Client: The target is an antibiotic biosynthesis monooxygenase from bacteria, and the binder is a small designed protein.
Target sequence: MSEQLTVIAFMRAKPGAEEELGRRLMELVEASRQETGCLNYDLHRSNTDPAVWCMYENWRSRVDLDAHFQTTYLQRFAQDKDRLLAGDSDMHYLSMVSAQAASRSV
Starting binder sequence: SESERLEAMYLKMWADLIAQNQDLIEQFADLFAEVMEENPGGEIPEEDAKKLEALRAEIAKVKAKIEQVEAILEKFEQ

In silico complex, binder last:
Amino acid sequence: MSEQLTVIAFMRAKPGAEEELGRRLMELVEASRQETGCLNYDLHRSNTDPAVWCMYENWRSRVDLDAHFQTTYLQRFAQDKDRLLAGDSDMHYLSMVSAQAASRSV
Amino acid sequence: SESERLEAMYLKMWADLIAQNQDLIEQFADLFAEVMEENPGGEIPEEDAKKLEALRAEIAKVKAKIEQVEAILEKFEQ
Repeated sequence: MSEQLTVIAFMRAKPGAEEELGRRLMELVEASRQETGCLNYDLHRSNTDPAVWCMYENWRSRVDLDAHFQTTYLQRFAQDKDRLLAGDSDMHYLSMVSAQAASRSV
Repeated sequence: SESERLEAMYLKMWADLIAQNQDLIEQFADLFAEVMEENPGGEIPEEDAKKLEALRAEIAKVKAKIEQVEAILEKFEQ
């Protein structure tokens, strides 16, 4: 059974690591978007707290998300998390219950 | 049977393409990380941009082949 899975992950940088965290997360964006199971992988930054970053992701299936966690770039980021993050990632796994919105034109 | 043999051939092809694609993505990720570390302002030297684009294009080609093979494999499930 293969169902689309949504991930919303909030991450807070340690003081002084805000820009480095953003760079490391952008590296994940550029690689992860190329994975066959990745539907989107969109990096956000809080408008009110520059230490806070958010990744908004959708995956074709749980199997595809599991494969994503096995990549070397994801594992490499995970090894650096204690140096970069002020605490644990706040991970939310969700099922989209509305229909996918149509893309907006430019 | 011929049907089973053909399906096994496509499953092998699919597995090989998946591995090839992931290897290319890992190469892209390593190069991108190196470039960003060397250029913290976000600039990408033209030589590096060409290499990254070549990898991205190759990944897209392999990904398209994966999609074609997946469509074929779906027909064996019917």
All structures and binding effects here are computed estimates, which only experiments could confirm.
The first step pairs two edits, Glu26→Asp on the binder's first helix and Ile66→Gln on its second. Glu26 hydrogen-bonds to target Thr72, side chain and backbone, and packs against target Thr72 and Tyr73; Ile66 rests on target Thr36. What happens?

Consultant: The pair is predicted to bind more weakly, so the starting design remains the incumbent. Asp26 keeps both hydrogen bonds but loses Tyr73, perhaps because its side chain is shorter. Gln66 still packs on Thr36 and adds a hydrogen bond to it. Binder Gln22 loses its hydrogen bond to Tyr73. The pair can't tell us which edit costs more.

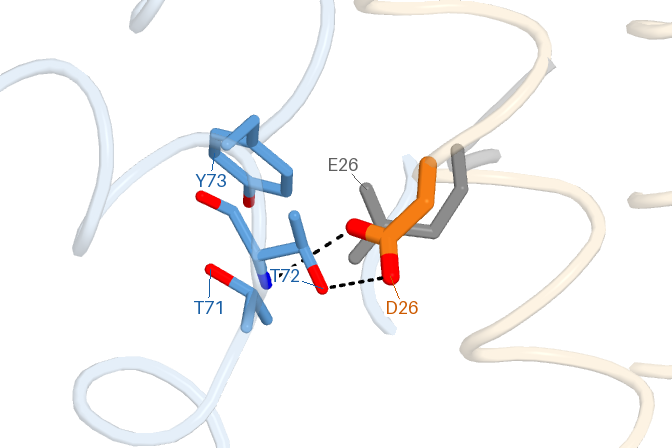
Binder Glu26→Asp beside target Thr71, Thr72 and Tyr73, with the old side chain gray, the new one orange and the target's residues blue. These views use one predicted model apiece and draw its polar contacts as dashes; only those that persist from model to model count as bonds in the text.

Client: Next, two first-helix edits: Gln22→Met and Phe28→Gln. Gln22 hydrogen-bonds to target Tyr73, and Phe28 lies against target Glu30.

Consultant: This scores far below the incumbent, which stays. The model finds no reliable placement for either new side chain. One plausible factor is the swap of a broad aromatic ring for a polar chain at 28, but the edits aren't separated.

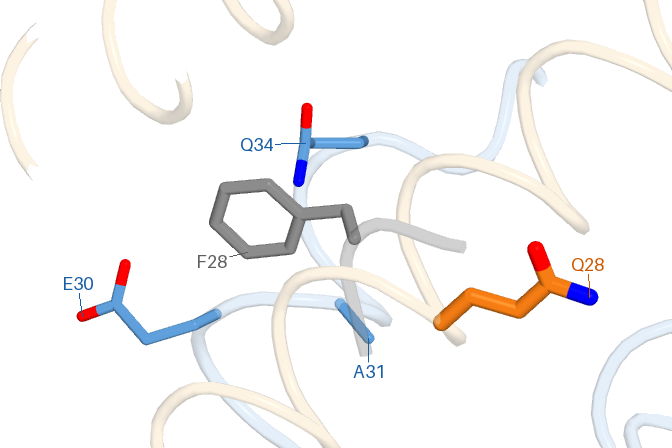
Binder Phe28→Gln laid onto the earlier design's pose, near target Glu30, Ala31 and Gln34.

Client: Now Glu26→Asn alone, at the residue that bonds to target Thr72 and also touches Tyr73.

Consultant: The modelled interaction gets weaker, and the incumbent holds. Asn26 keeps a hydrogen bond to the Thr72 side chain and some packing there, but loses the bond to its backbone and the contact with Tyr73. Binder Gln22 and Ile66 also lose contacts. Asn is shorter than Glu and carries no charge, which probably contributes.

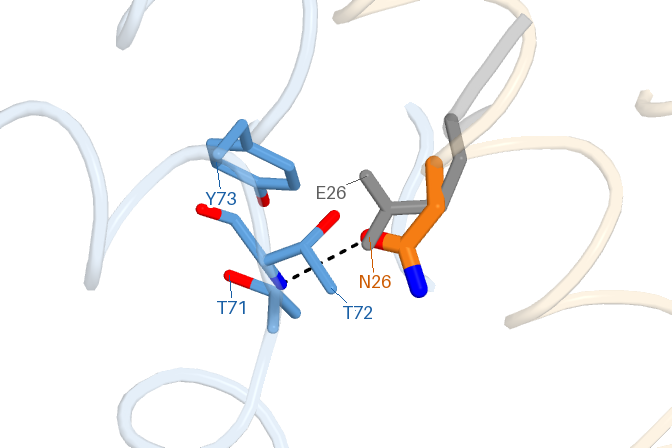
Binder Glu26→Asn beside target Thr71, Thr72 and Tyr73.

Client: The following step changes two neighbors on the first helix, Phe28→Asp and Ala29→Gly. Phe28 packs on target Glu30, Ala29 on target Tyr73.

Consultant: Together they are predicted to destabilize the complex severely, so neither is carried forward. Neither residue is placed with confidence. Asp28 would bring a negative charge toward the negative Glu30, a likely handicap, though the glycine may matter too.

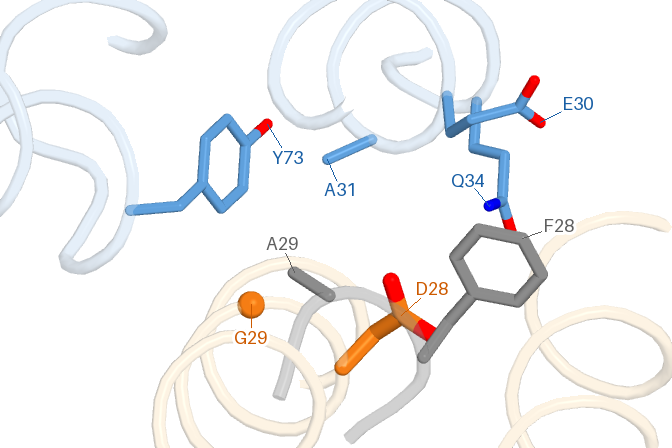
Binder Phe28→Asp and Ala29→Gly near target Glu30, Ala31, Gln34 and Tyr73.

Client: What about Ile66→Gln by itself? The isoleucine, on the second helix, packs against target Thr36.

Consultant: It is predicted to bind more weakly, and the incumbent is unchanged. Yet Gln66 keeps the packing and gains a hydrogen bond to Thr36. Binder Glu26 gains one to the backbone of Tyr73, while Gln22 loses its bond to that residue. So a new hydrogen bond doesn't guarantee a gain; giving up greasy surface at 66 may cost more than the bond returns.

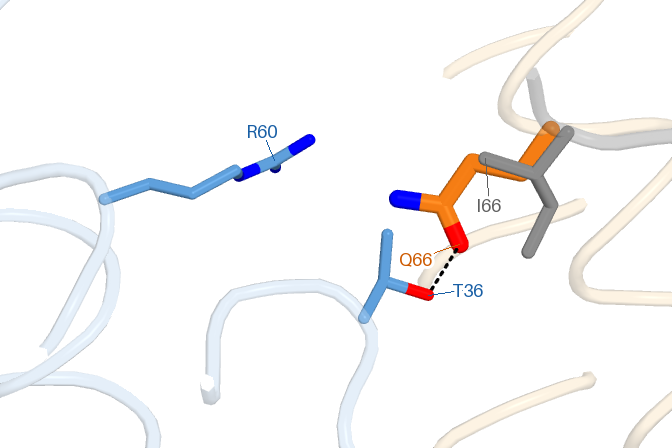
Binder Ile66→Gln beside target Thr36 and Arg60.

Client: Then Ile18→Leu on the first helix with Arg56→Leu on the second. Ile18 only grazes target Thr36, whereas Arg56 forms a salt bridge with target Glu30.

Consultant: The pair scores far below the incumbent, which stays in place. Neither leucine gets a trustworthy position. Leucine has no charge with which to answer Glu30, so the lost salt bridge is the likelier culprit, but the step doesn't prove it.

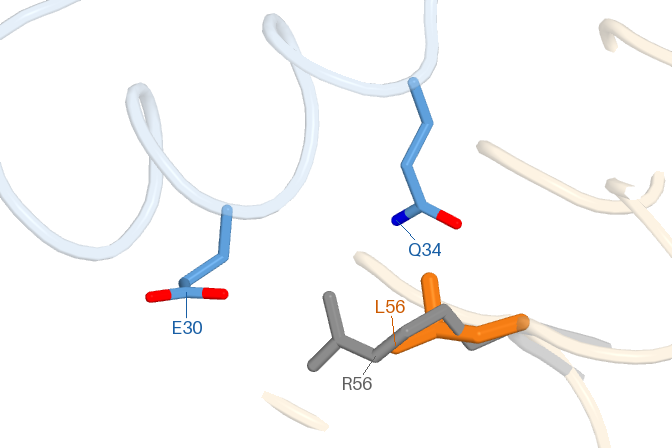
Binder Arg56→Leu laid onto the earlier design's pose, near target Glu30 and Gln34.

Client: Next come Phe32→Tyr, first helix, and Lys63→Thr, second helix. Phe32 packs on target Glu27 and Glu30; Lys63 lies along target Thr36.

Consultant: Much weaker binding is predicted, and the incumbent survives. The model is unsure where both new side chains go. Tyrosine keeps the ring and adds a hydroxyl, while threonine is much shorter than lysine; that lost reach could hurt, but blame can't be divided here.

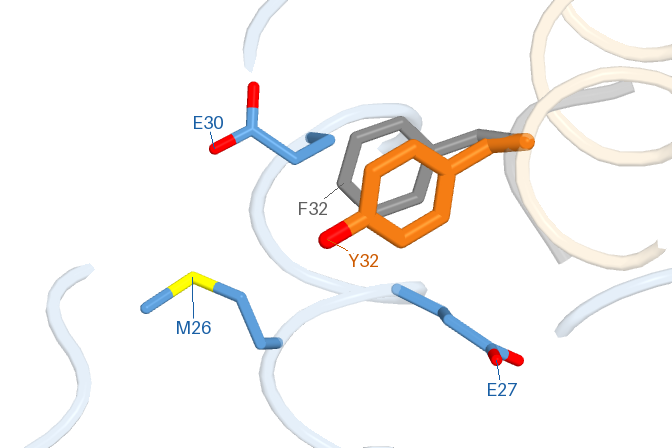
Binder Phe32→Tyr laid onto the earlier design's pose, near target Met26, Glu27 and Glu30.

Client: Now Asn21→Gln and Ala29→Tyr, both on the first helix. Asn21 makes only slight contact with target Gln34 and Thr36; Ala29 packs on target Tyr73.

Consultant: This pair is predicted to bind more tightly and becomes the new incumbent. Gln21 hydrogen-bonds to Thr36, and Tyr29 spreads over target Glu27, Ala31, Tyr73 and Arg76. Some contacts by binder Gln22, Glu26 and Ile66 disappear, so the gain isn't free. The larger aromatic surface at 29 probably helps, though the edits were made together.

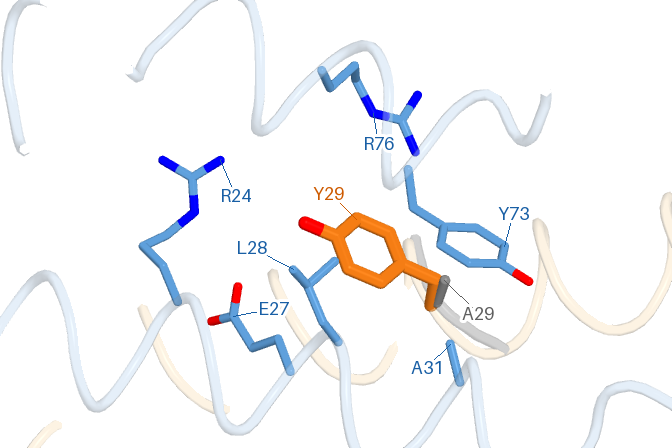
Binder Ala29→Tyr among target Arg24, Glu27, Leu28, Ala31, Tyr73 and Arg76.

Client: Working from that design, the next step joins Glu26→Gln with Ile59→Leu. Glu26 hydrogen-bonds to target Thr72 and packs on Thr72 and Tyr73; Ile59, on the second helix, packs on target Gln34.

Consultant: The modelled interaction gets much weaker, so both edits are dropped. Gln26 still touches Thr72 and bonds to the backbone of Tyr73, but loses its bond to Thr72. Leu59 still packs on Gln34. Loss of charge at 26 may play a part, but these contacts don't account for so large a drop.

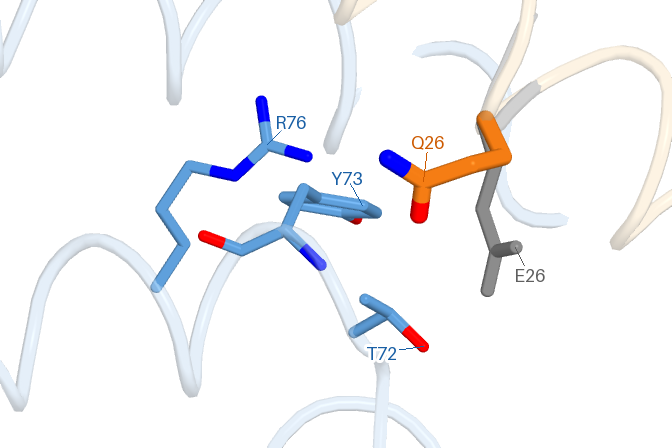
Binder Glu26→Gln beside target Thr72, Tyr73 and Arg76.

Client: And Phe32→Gln with Ile59→Phe? The old Phe32 packs on target Glu27 and Glu30, the old Ile59 on target Gln34.

Consultant: The complex is predicted to be strongly destabilized, and the incumbent stands. Neither replacement settles into a dependable pose. Gln32 is polar where an aromatic ring was, and Phe59 is bulkier than isoleucine; either change could be responsible.

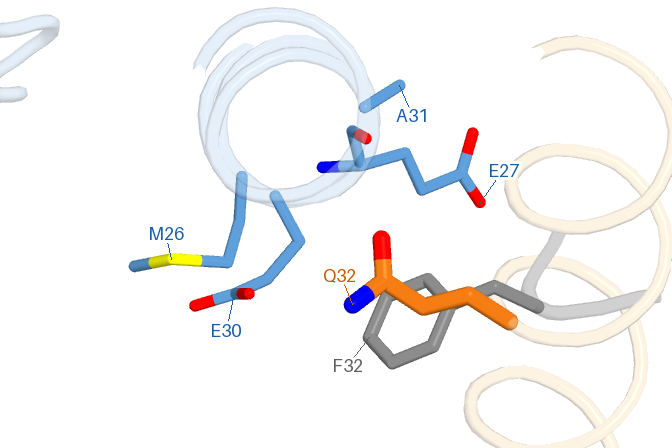
Binder Phe32→Gln near target Met26, Glu27, Glu30 and Ala31.

Client: Next is a single edit on the second helix, Glu67→Leu. The glutamate makes only marginal contact with target Thr36.

Consultant: It scores above the incumbent and replaces it. Leu67 now packs on Thr36, and binder Glu26 gains a salt bridge with target Arg76. The likely reason is that a greasy side chain makes better use of this spot than a charged one that hardly touched the target.

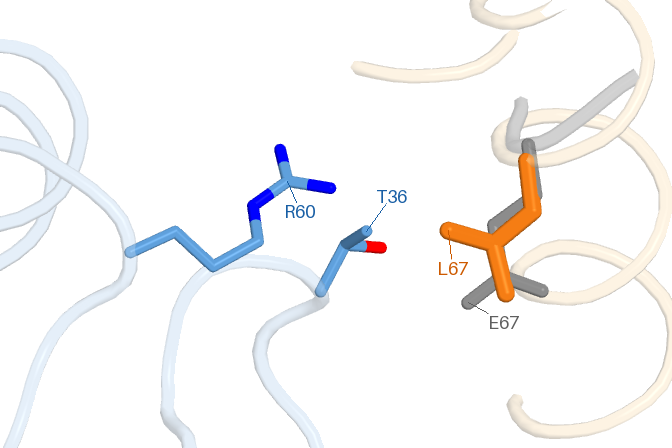
Binder Glu67→Leu beside target Thr36 and Arg60.

Client: With that in place, consider Tyr29→Lys. The tyrosine packs on target Glu27, Ala31 and Tyr73.

Consultant: Far weaker binding is predicted, and the incumbent keeps its tyrosine. Lys29 forms a salt bridge with Glu27 and still touches Ala31 and Tyr73, but its positive charge sits close to target Arg76. Binder Glu26 also loses its hydrogen bond to Thr72. Repulsion from Arg76 and the missing aromatic ring probably outweigh the new salt bridge.

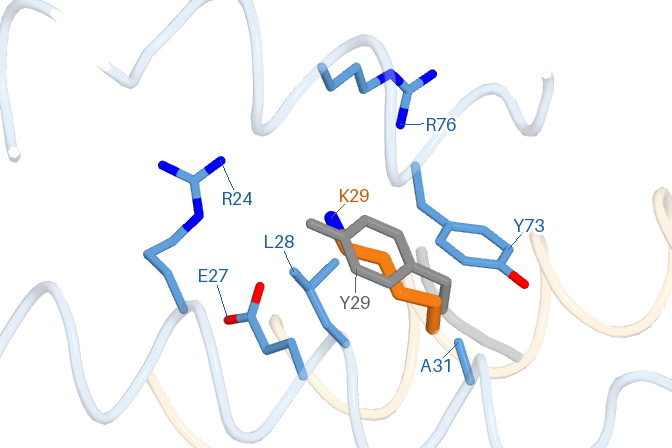
Binder Tyr29→Lys among target Arg24, Glu27, Leu28, Ala31, Tyr73 and Arg76.

Client: Two second-helix edits follow: Ile59→Asp, where isoleucine packs on target Gln34, and Lys63→Asn, where lysine packs on target Thr36.

Consultant: The result falls far below the incumbent, which is retained. Both new side chains lack a confident position. Asp59 trades a greasy surface for a charge and Asn63 is shorter than lysine, so both may contribute.

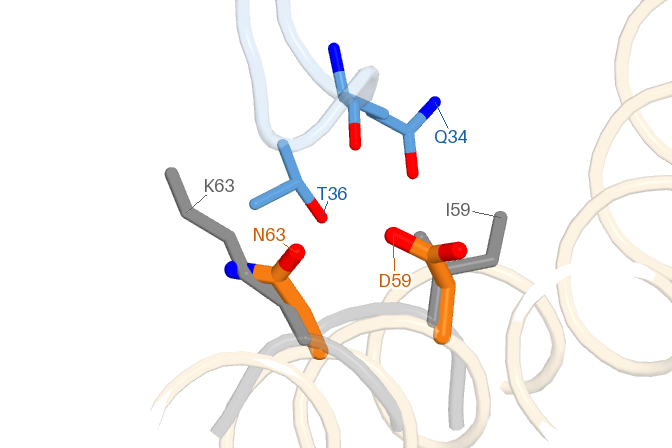
Binder Ile59→Asp and Lys63→Asn laid onto the earlier design's pose, near target Gln34 and Thr36.

Client: Lys63→Ala then tests that second position alone, again removing the lysine that packs on target Thr36.

Consultant: On its own, this edit is predicted to weaken binding greatly, and the incumbent remains. The model can't place Ala63 with confidence. Alanine probably falls short of the surface that lysine's long chain covers.

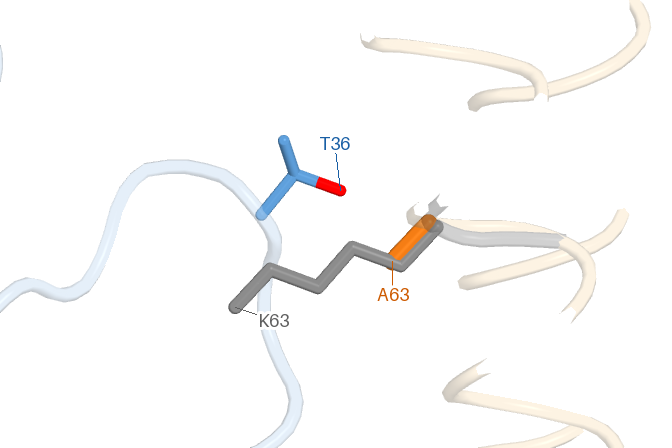
Binder Lys63→Ala laid onto the earlier design's pose, near target Thr36.

Client: The next step returns to the first helix with Gln21→Leu and Glu26→Asn. Gln21 hydrogen-bonds to target Thr36 and the backbone of Gln34; Glu26 bonds to and packs on target Thr72 and forms a salt bridge with target Arg76.

Consultant: The pair is predicted to bind more weakly, so the incumbent doesn't change. Leu21 makes only faint contact with Gln34 and Thr36. Asn26 keeps its bond to Thr72 but loses the salt bridge, as expected for a neutral side chain. Binder Lys63 gains contacts with Gln34, while Leu67 loses Thr36. The separate costs remain unknown.

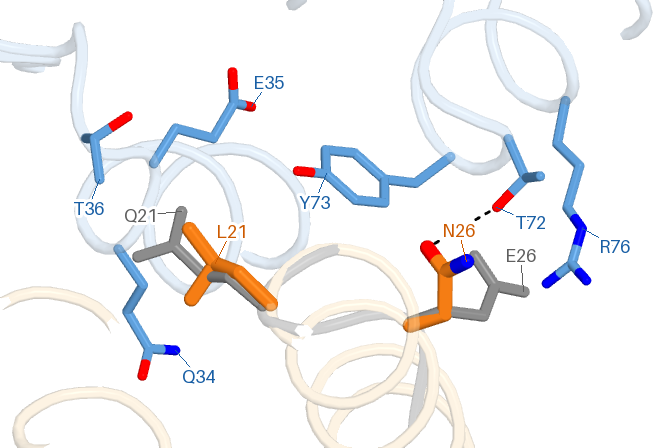
Binder Gln21→Leu and Glu26→Asn near target Gln34, Glu35, Thr36, Thr72, Tyr73 and Arg76.

Client: And Ile25→Leu with Tyr29→Phe, also on the first helix? Ile25 packs on target Ala31, Gln34, Glu35 and Tyr73; Tyr29 packs on target Glu27, Ala31 and Tyr73.

Consultant: This scores far below the incumbent, and neither edit is kept. Leu25 loses Ala31 and Tyr73, which may hurt. Phe29 keeps the tyrosine's contacts and adds Leu28, so the contacts only partly explain the size of the drop.

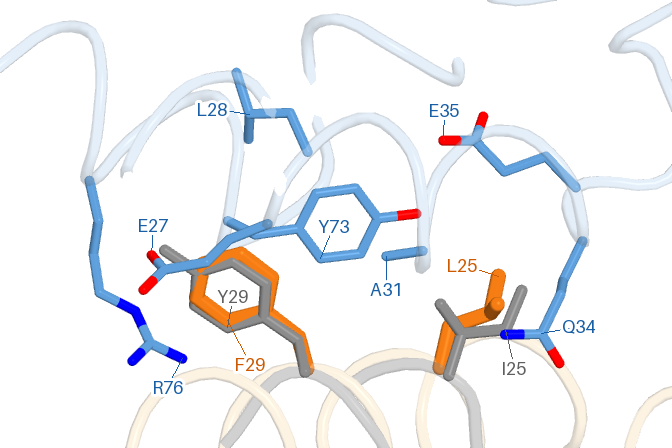
Binder Ile25→Leu and Tyr29→Phe near target Glu27, Leu28, Ala31, Gln34, Glu35, Tyr73 and Arg76.

Client: Which design is best overall?

Consultant: It is the incumbent carrying Asn21→Gln, Ala29→Tyr and Glu67→Leu, predicted to bind far more tightly than the starting design.
Best binder sequence: SESERLEAMYLKMWADLIAQQQDLIEQFYDLFAEVMEENPGGEIPEEDAKKLEALRAEIAKVKAKILQVEAILEKFEQ

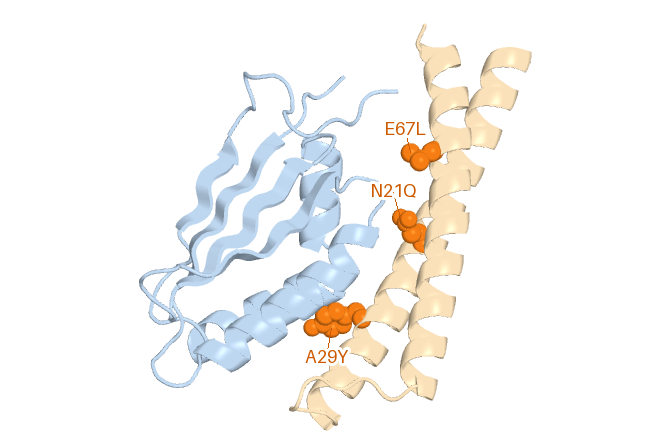
The whole complex, with the target pale blue, the binder pale orange and the side chains that differ from the start shown as orange spheres.

Client: So what does this target want from a binder?

Consultant: The predictions favor two helices with different duties. On the first, position 29 wants a tyrosine against target Ala31 and Tyr73; lysine there does badly, and phenylalanine fares poorly alongside another edit. Positions 28 and 32 seem to want phenylalanine near target Glu27 and Glu30, though their replacements were only tried in pairs. Position 26 favors glutamate, facing target Thr72 and Arg76: asparagine alone is worse, and aspartate and glutamine fail in company. Glutamine at 21 and isoleucine at 25 look useful, with less certainty.

On the second helix, position 63 needs lysine's length over target Thr36, since alanine alone is costly. Greasy side chains suit 66 and 67 beside the same threonine. Isoleucine at 59 and arginine at 56, opposite target Glu30, are best kept, though neither was tested alone. Binder Asp30 and Glu70 form salt bridges with target Arg76 and Arg60, but were never varied.

What to avoid is shortening the lysine at 63, putting positive charge near target Arg76, or trading greasy contact for a hydrogen bond at 66.